The target is a transcriptional regulator from Burkholderiales, possibly a single domain of it: MDILKRYLAPMSRVQRAAFAARCRTSTNTLRNIAYGQKRAGAALCIAIEQATGGAVTRADLRPDDWPLLWPEYTPPRKSRGRAA

The starting antibody Fv, with its heavy chain (HC) and light chain (LC) each numbered sequentially: VH: DVQLQESGPSLVKPSQTLSLTCSVTGDGVIAHIWSWIRKFPGNRLEYMGYVFAVDYIFYNPSLKSRISITRDTSKNQYYLDLNSVTTEDTATYYCANPNTNYWGQGTLVTVSA VL: DIVLTQSPATLSVTPGNSVSLSCRASQSVDSYLHWYQQKSHESPRLLIKYATELESGIPSRFSGSGSGTDFTLSINSVETEDFGMYFCQQNYDDPETFGGGTKLEIK

Folding the sequences together gives this model.
């Protein structure tokens, strides 16, 4: 997933570990999600959105089914028209 | 593309506070971690600290009692304050994210009476 | 702090010849070792990330090798624009640290 890869790219090893802990996940899980080997669960999508201040949204992380998971959620304007 | 520019005084007297500003323009997805790095005369580089997200800050322990890194997200600016400077703090100061190869042009700060 | 020791401090070379620069870490940094070039009056420029990965836009005459504690930057057929300072840097642990540098100069 390109936007999560770009968000993680400026981080050092220690910074990635701190970010993963803030999301209540592991650095391996984040890497697997970023490279498309794993799909983020609903709770992790919310945690990533919050930890990034909306730079990576739950709609970014779940482009195919976010409306089903969060029917009252309105993505930030920058996430409209997003391709998968 | 992200652009970084340092600004602030080039001359500071001993015992004063050195204050620098890093102005950031460009892509916000990459532009969320900034570091302060300084280069002493004689080419020694020192990683001073960084700000990461709203409330995660790291300071090099060698500077912990003197250094403060803060930000103003509305202006997309990041600030370095270094208290109680001595002539040993004379250096070129960079704001940077080395991991993504973003560096400001650097600003020389001389500490002299 | 993780100490990075670069050697030699100065390396004189005739353009066209090849060189190798050494960086040794005081403890393992796995692959979290990066190489930068800095010319006079310029900011550092990333050459190699994660010990072996050539940064986009850097000529292929630059290469990196090593892991753990011993790392090498190699320049095949040095060109005149290659002269300047070279630093290794680790981001394995905080504080991140830099080596003392190797000055590459014309012989």
């Amino acid at each position: 997933m390109d936007i999560l890869k770009r968000y993680l790219a400026p981080m050092s090893r220690v910074q990635r570990a701190a970010f993963a802990a803030r999301c209540r996940t592991s650095t391996n899980t984040l890497r697997n999600i970023a490279y498309g080997q794993k799909r983020a669960g609903a709770a992790l999508c919310i945690a990533i959105e919050q930890a990034t201040g909306g730079a990576v949204t739950r709609a970014d992380l779940r482009p195919d089914d976010w409306p089903l998971l969060w029917p009252e959620y309105t993505p930030p304007r920058k996430s409209r028209g997003r391709a998968a | 593309d992200v652009q970084l520019q340092e600004s602030g005084p080039s001359l500071v007297k001993p015992s004063q506070t050195l204050s620098l500003t890093c102005s950031v323009t460009g892509d916000g997805v990459i532009a969320h971690i900034w570091s302060w790095i300084r280069k002493f005369p004689g080419n020694r580089l020192e990683y001073m600290g960084y700000v990461f997200a709203v409330d995660y800050i790291f300071y090099n322990p060698s500077l912990k009692s003197r250094i403060s890194i803060t930000r103003d997200t509305s202006k997309n600016q990041y600030y370095l304050d270094l208290n109680s400077v001595t002539t040993e703090d004379t250096a070129t100061y960079y704001c940077a994210n080395p991991n993504t190869n973003y560096w400001g042009q650097g600003t020389l700060v001389t500490v002299s009476a | 702090d993780i100490v990075l020791t670069q050697s030699p401090a100065t390396l004189s070379v005739t353009p066209g010849n090849s060189v190798s620069l050494s960086c040794r870490a005081s403890q393992s940094v796995d692959s979290y070792l990066h190489w930068y070039q800095q010319k006079s009056h310029e900011s550092p420029r990333l050459l190699i990330k994660y010990a072996t990965e050539l940064e986009s836009g850097i000529p292929s005459r630059f290469s990196g090798s090593g892991s753990g504690t011993d790392f090498t930057l190699s320049i095949n057929s040095v060109e005149t624009e290659d002269f300047g300072m070279y630093f290794c840097q680790q981001n394995y642990d905080d504080p991140e640290t830099f080596g003392g540098g190797t000055k590459l100069e014309i012989k």

All structures and binding effects described here were predicted by computation, and none was measured.

The first step, HC A53L/N99G, made the modelled interaction stronger. In CDR-H2, alanine had only grazed target R22, whereas leucine packed against F19 and R22 and hydrogen-bonded to R22 through its backbone. In CDR-H3, glycine gave up the asparagine's hydrogen bond to the target P10 backbone. The pose shifted, and LC Y50 and LC N91 gained bonds to the backbones of target A9 and R13. Either better hydrophobic packing or the repositioning could have helped. Both substitutions were carried forward in the new parent.

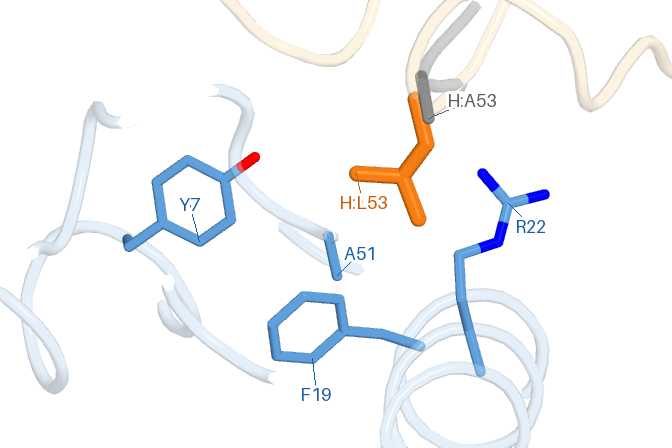
HC A53L near target Y7, F19, R22 and A51, with the old side chain gray, the new one orange and target residues blue. Dashes in these pictures mark polar contacts in a single prediction; the description keeps to bonds found in a majority of the models.

HC G28P/H32G, both in CDR-H1, left predicted binding about the same. The glycine at HC 28 had brushed target S79 and R80, and the histidine had rested on Y7, but neither replacement made a steady contact. HC L53 and V54 reached target A51, perhaps offsetting the losses. The parent stayed.

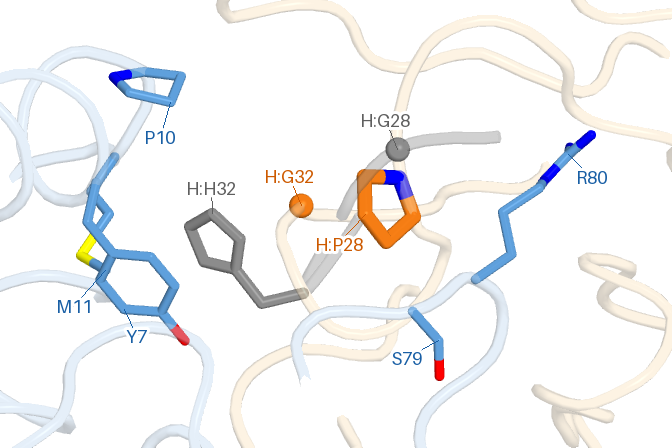
HC G28P/H32G with target Y7, P10, M11, S79 and R80.

Pairing HC F52L with LC Y32F was predicted to destabilize the complex severely. The CDR-H2 phenylalanine had spanned target M11, Q15 and F19, while leucine reached only Q15. In CDR-L1, LC F32 kept target R13 but lost S12. A broad ring probably covers the M11/F19 patch better than a branched side chain, though the LC substitution may have contributed. The pair was dropped.

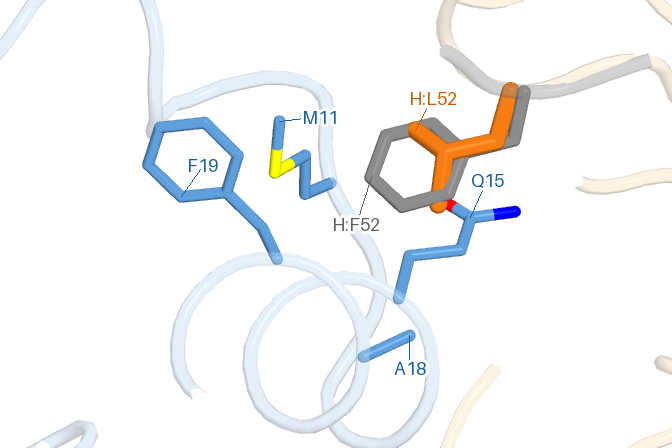
HC F52L with target M11, Q15, A18 and F19.

With HC G99W/LC Y50L, predicted binding was also much weaker, and the parent remained. Where glycine had hardly met the target, tryptophan packed on A9 and P10 and bonded to the A9 backbone. The CDR-L2 tyrosine had hydrogen-bonded to target R16 and the backbones of A9 and M11, and leucine replaced none of this. The cost could have come from those lost bonds or from crowding by the tryptophan.

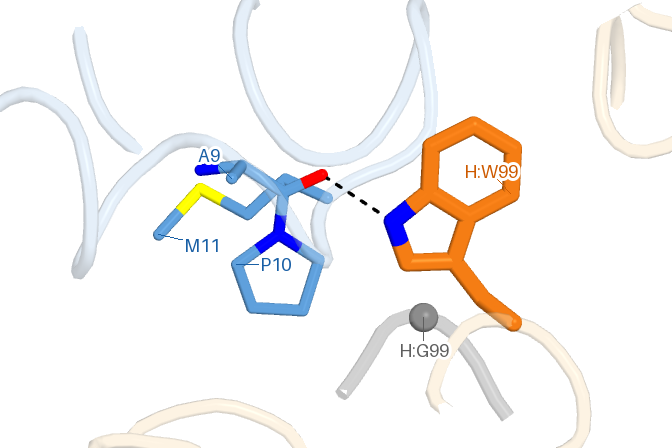
HC G99W with target A9, P10 and M11.

HC G26H/LC Y50V made no appreciable difference to the modelled interaction and was not kept. The CDR-H1 histidine lost glycine's glancing contact with target R80. Valine shed the tyrosine's hydrogen bonds, just as leucine had, while LC Y32 picked up packing on target R16. Those bonds therefore looked dispensable, which cast suspicion on HC G99W in the previous step without proving it responsible.

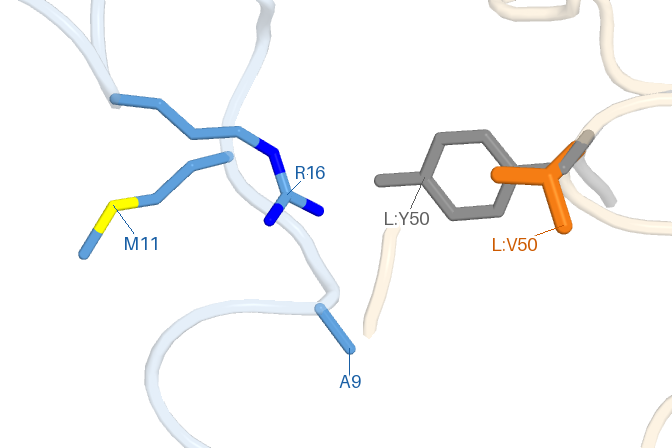
LC Y50V with target A9, M11 and R16.

The next step, HC I33W/LC Y92D, was predicted to diminish binding sharply. The CDR-H1 isoleucine had fitted against target P10, M11 and Q15. Tryptophan lost Q15, and the pose moved. In CDR-L3, aspartate formed a salt bridge with target R13 in place of the tyrosine's packing and backbone hydrogen bond. Excess bulk at HC 33 or lost aromatic cover of the arginine could explain the result, and the pair was discarded.

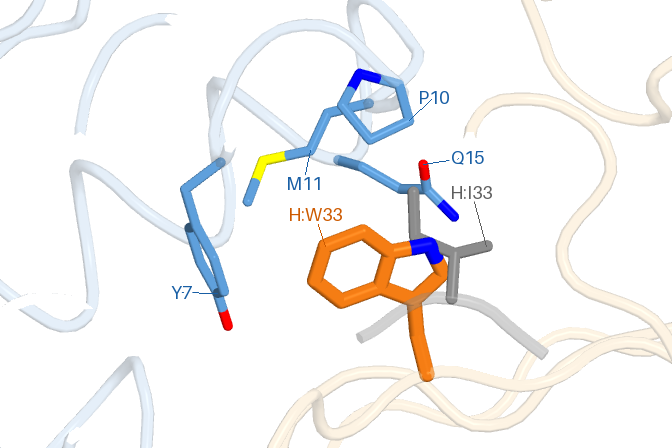
HC I33W with target Y7, P10, M11 and Q15.

HC Y50T/F52M, both in CDR-H2, made the modelled interaction far weaker. Threonine scarcely reached target Q15, on which the tyrosine had packed. Methionine retained M11 and Q15 but lost F19, as leucine had at this position. Removing both rings probably left this face of the target helix poorly covered. The parent was unchanged.

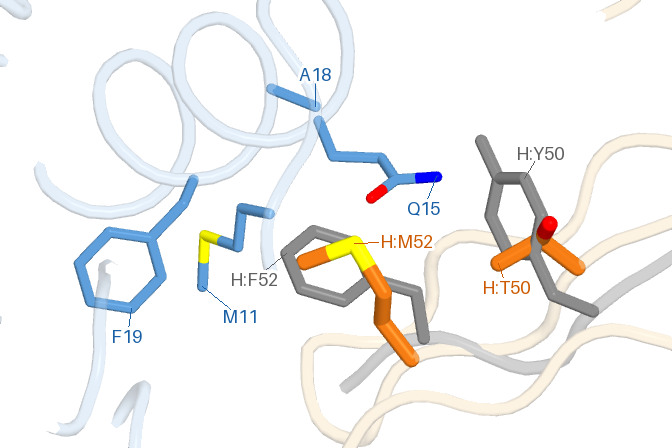
HC Y50T/F52M with target M11, Q15, A18 and F19.

HC H32G/LC Y50W was predicted to stabilize the complex. Glycine gave up the histidine's packing on target Y7 and made a backbone hydrogen bond with A84, at the target's C-terminus. HC V2 and G26 also engaged this tail, and HC V29 packed on Y7. The LC tryptophan traded tyrosine's hydrogen bonds for packing on target R16, a plausible match between a large ring and an arginine. HC H32G had brought no gain alongside HC G28P, but that did not isolate either substitution here. This design became the parent.

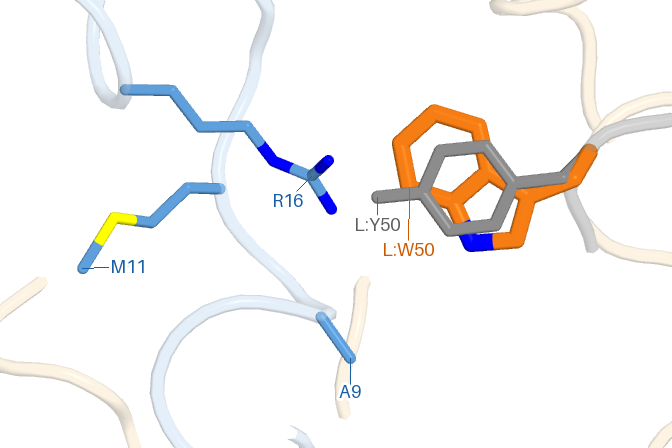
LC Y50W with target A9, M11 and R16.

Predicted binding became much weaker with HC I33P/LC W50Y. Proline kept target Q15 but lost P10 and M11, while the restored tyrosine bonded again to A9 and R16 in place of tryptophan's packing. Contacts with the target's tail rearranged. Proline may have distorted CDR-H1, although the reversion could share the cost. Neither was retained.

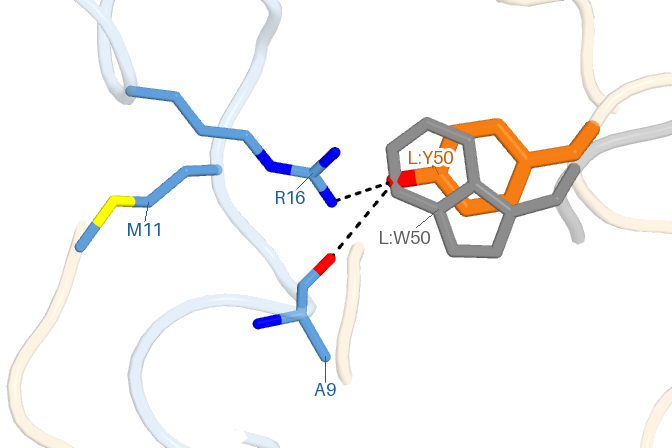
LC W50Y with target A9, M11 and R16.

HC Y50F/LC E96G was predicted to destabilize the complex greatly and was set aside. Phenylalanine still packed on target Q15, and the CDR-L3 glutamate had only skimmed S12 and Q15 before glycine removed that contact. HC V2 and G26 lost their hold on the tail, and HC V29 left target Y7. The small changes at the substituted sites did not explain so large an effect, though the hydroxyl or carboxylate may have supported the antibody's own loops.

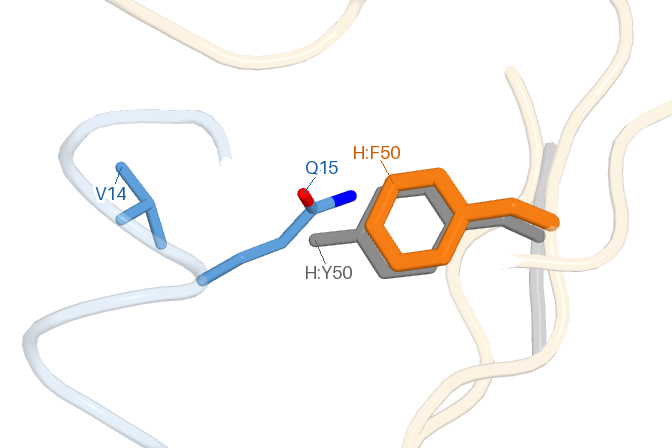
HC Y50F with target V14 and Q15.

The modelled interaction got weaker with HC L53I/LC Y92H, so the parent stood. Isoleucine preserved leucine's packing on target F19 and R22 and added A51. Histidine kept the tyrosine's contacts with target R13 and added a hydrogen bond. The same HC V2, G26 and V29 contacts disappeared, but nothing at the substituted sites clearly accounted for the decline.

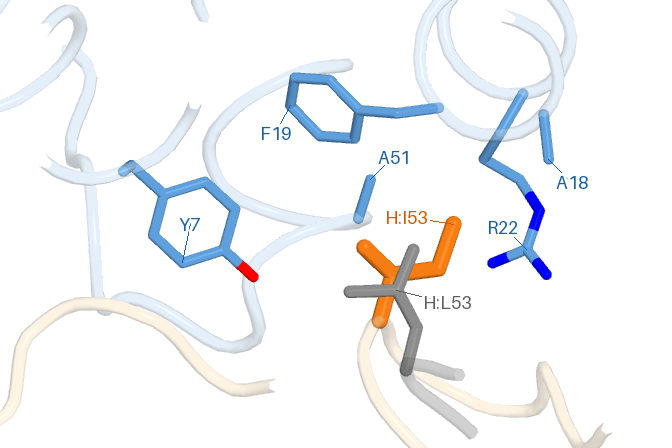
HC L53I with target Y7, A18, F19, R22 and A51.

HC G28S/T100S left predicted binding essentially unchanged and was not adopted. Serine at HC 28 lost glycine's backbone bond to target A84, and serine in CDR-H3 only grazed P10, where threonine had packed. HC L53 gained target Y7 and A51. The HC V2, G26 and V29 contacts vanished here too, so their loss alone was a poor explanation for the preceding declines.

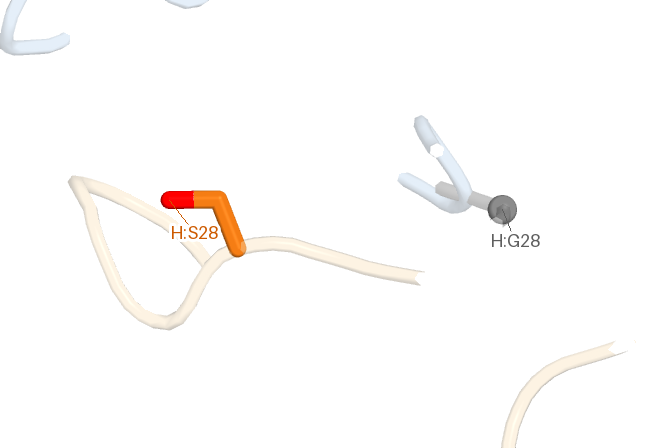
HC G28S, with the old binder laid onto the new pose and no target residue near enough to draw.

HC G26Y/I33Y was predicted to diminish binding. Tyrosine at HC 26 packed on target R82 instead of making glycine's backbone bonds to R82 and A83. At HC 33, tyrosine held P10 and Q15 but lost M11. As with tryptophan, a ring may have fitted this site less well than isoleucine, although its effect was not isolated. The parent was kept.

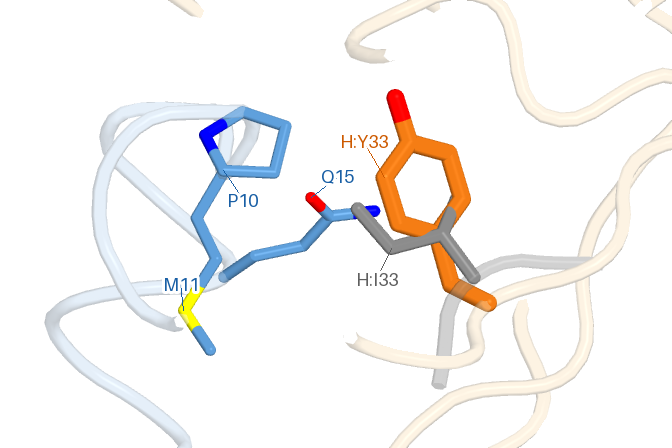
HC I33Y with target P10, M11 and Q15.

With HC G28S/I33V, the predicted stability of the complex hardly moved, and the parent stayed. Serine again lost the bond to target A84, and the shorter valine packed only on Q15, while HC L53 and V54 gained contacts with target A51. Since proline had also kept only Q15, lost packing alone seemed unlikely to explain the poor results at HC 33. A compact, branched shape probably mattered more.

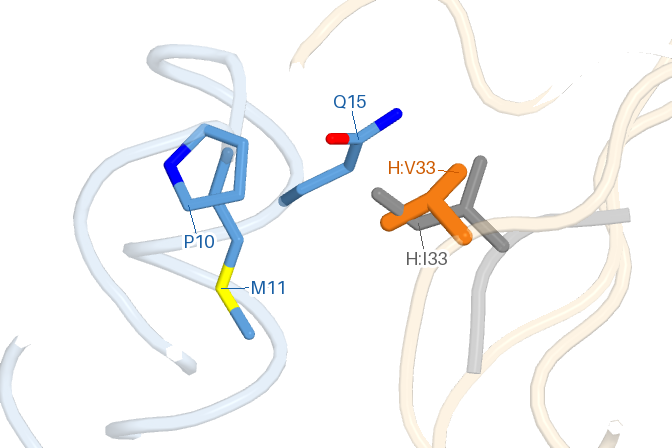
HC I33V with target P10, M11 and Q15.

HC T100Y/LC E96V gave weaker predicted binding and was dropped. Tyrosine kept threonine's packing on target P10, extended it to R6 and bonded to the R6 backbone. Valine lost the glutamate's faint contacts with target S12 and Q15, and the tail contacts reshuffled. Both replacements of LC E96 had now accompanied a decline, hinting at a role that its target contacts did not reveal.

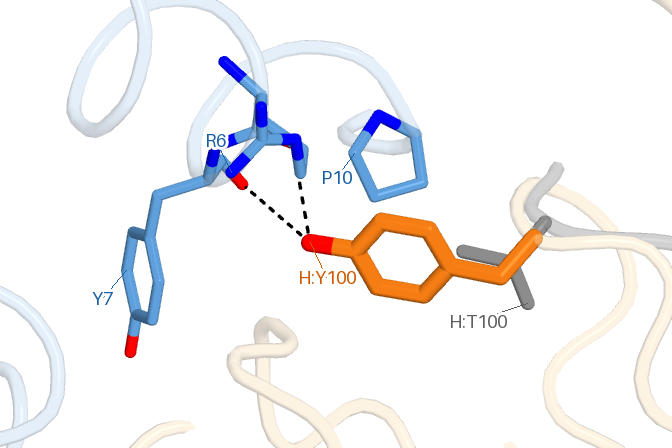
HC T100Y with target R6, Y7 and P10.

HC G32F/L53A made the modelled interaction much weaker. Phenylalanine packed on target Y7, as the original histidine had, and lost glycine's bond to A84. Alanine gave up target F19 and R22 and merely brushed Y7 and A51. The pair effectively undid part of each earlier gain, consistent with a preference for a small HC 32, a larger hydrophobic HC 53, or both. It was not kept.

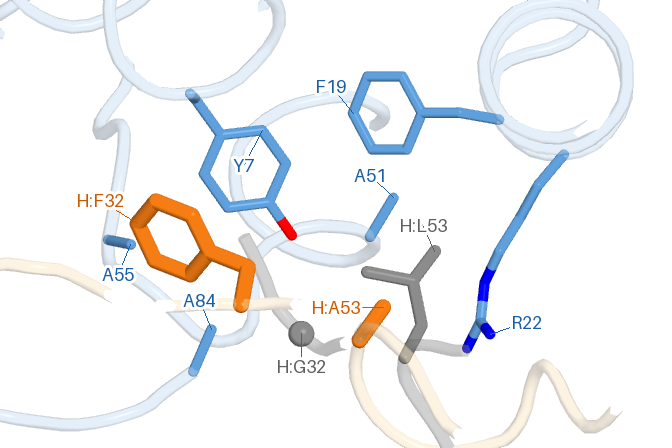
HC G32F/L53A with target Y7, F19, R22, A51, A55 and A84.

The best design overall carried HC H32G/A53L/N99G and LC Y50W. Its predicted binding was much stronger than that of the starting Fv, and its interface was modelled with confidence.

Its sequence was: VH: DVQLQESGPSLVKPSQTLSLTCSVTGDGVIAGIWSWIRKFPGNRLEYMGYVFLVDYIFYNPSLKSRISITRDTSKNQYYLDLNSVTTEDTATYYCANPGTNYWGQGTLVTVSA VL: DIVLTQSPATLSVTPGNSVSLSCRASQSVDSYLHWYQQKSHESPRLLIKWATELESGIPSRFSGSGSGTDFTLSINSVETEDFGMYFCQQNYDDPETFGGGTKLEIK

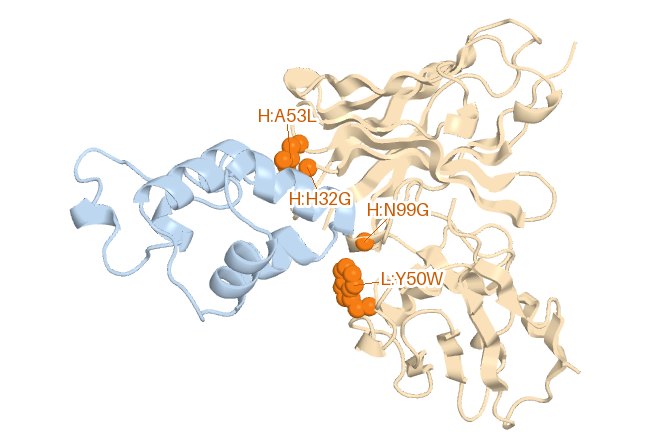
The whole final complex, with the target pale blue, the binder pale orange and side chains that differ from the start as orange spheres.

The predictions favored a binder that covered the target from P10 to R22 with well-fitted hydrophobic and aromatic side chains. That meant isoleucine or valine at HC 33 beside target P10, M11 and Q15, tyrosine at HC 50 on Q15, phenylalanine at HC 52 across M11, Q15, A18 and F19, and leucine at HC 53 on F19 and R22. Target arginines were met by rings or acids: R13 by LC Y32, Y92 and D93, R16 by LC W50, and R22 by HC D55. Glycine at HC 32 and HC 99 belonged to the favored combination, while the backbone bonds to the target's tail appeared less dependable.

The predictions argued against rings or proline at HC 33, loss of the ring at HC 52, large residues at HC 32 or HC 99, and replacement of HC Y50, LC Y92 or LC E96. Because substitutions always came in pairs, each of these preferences remains an inference, but an added hydrogen bond or salt bridge was repeatedly not enough to strengthen predicted binding.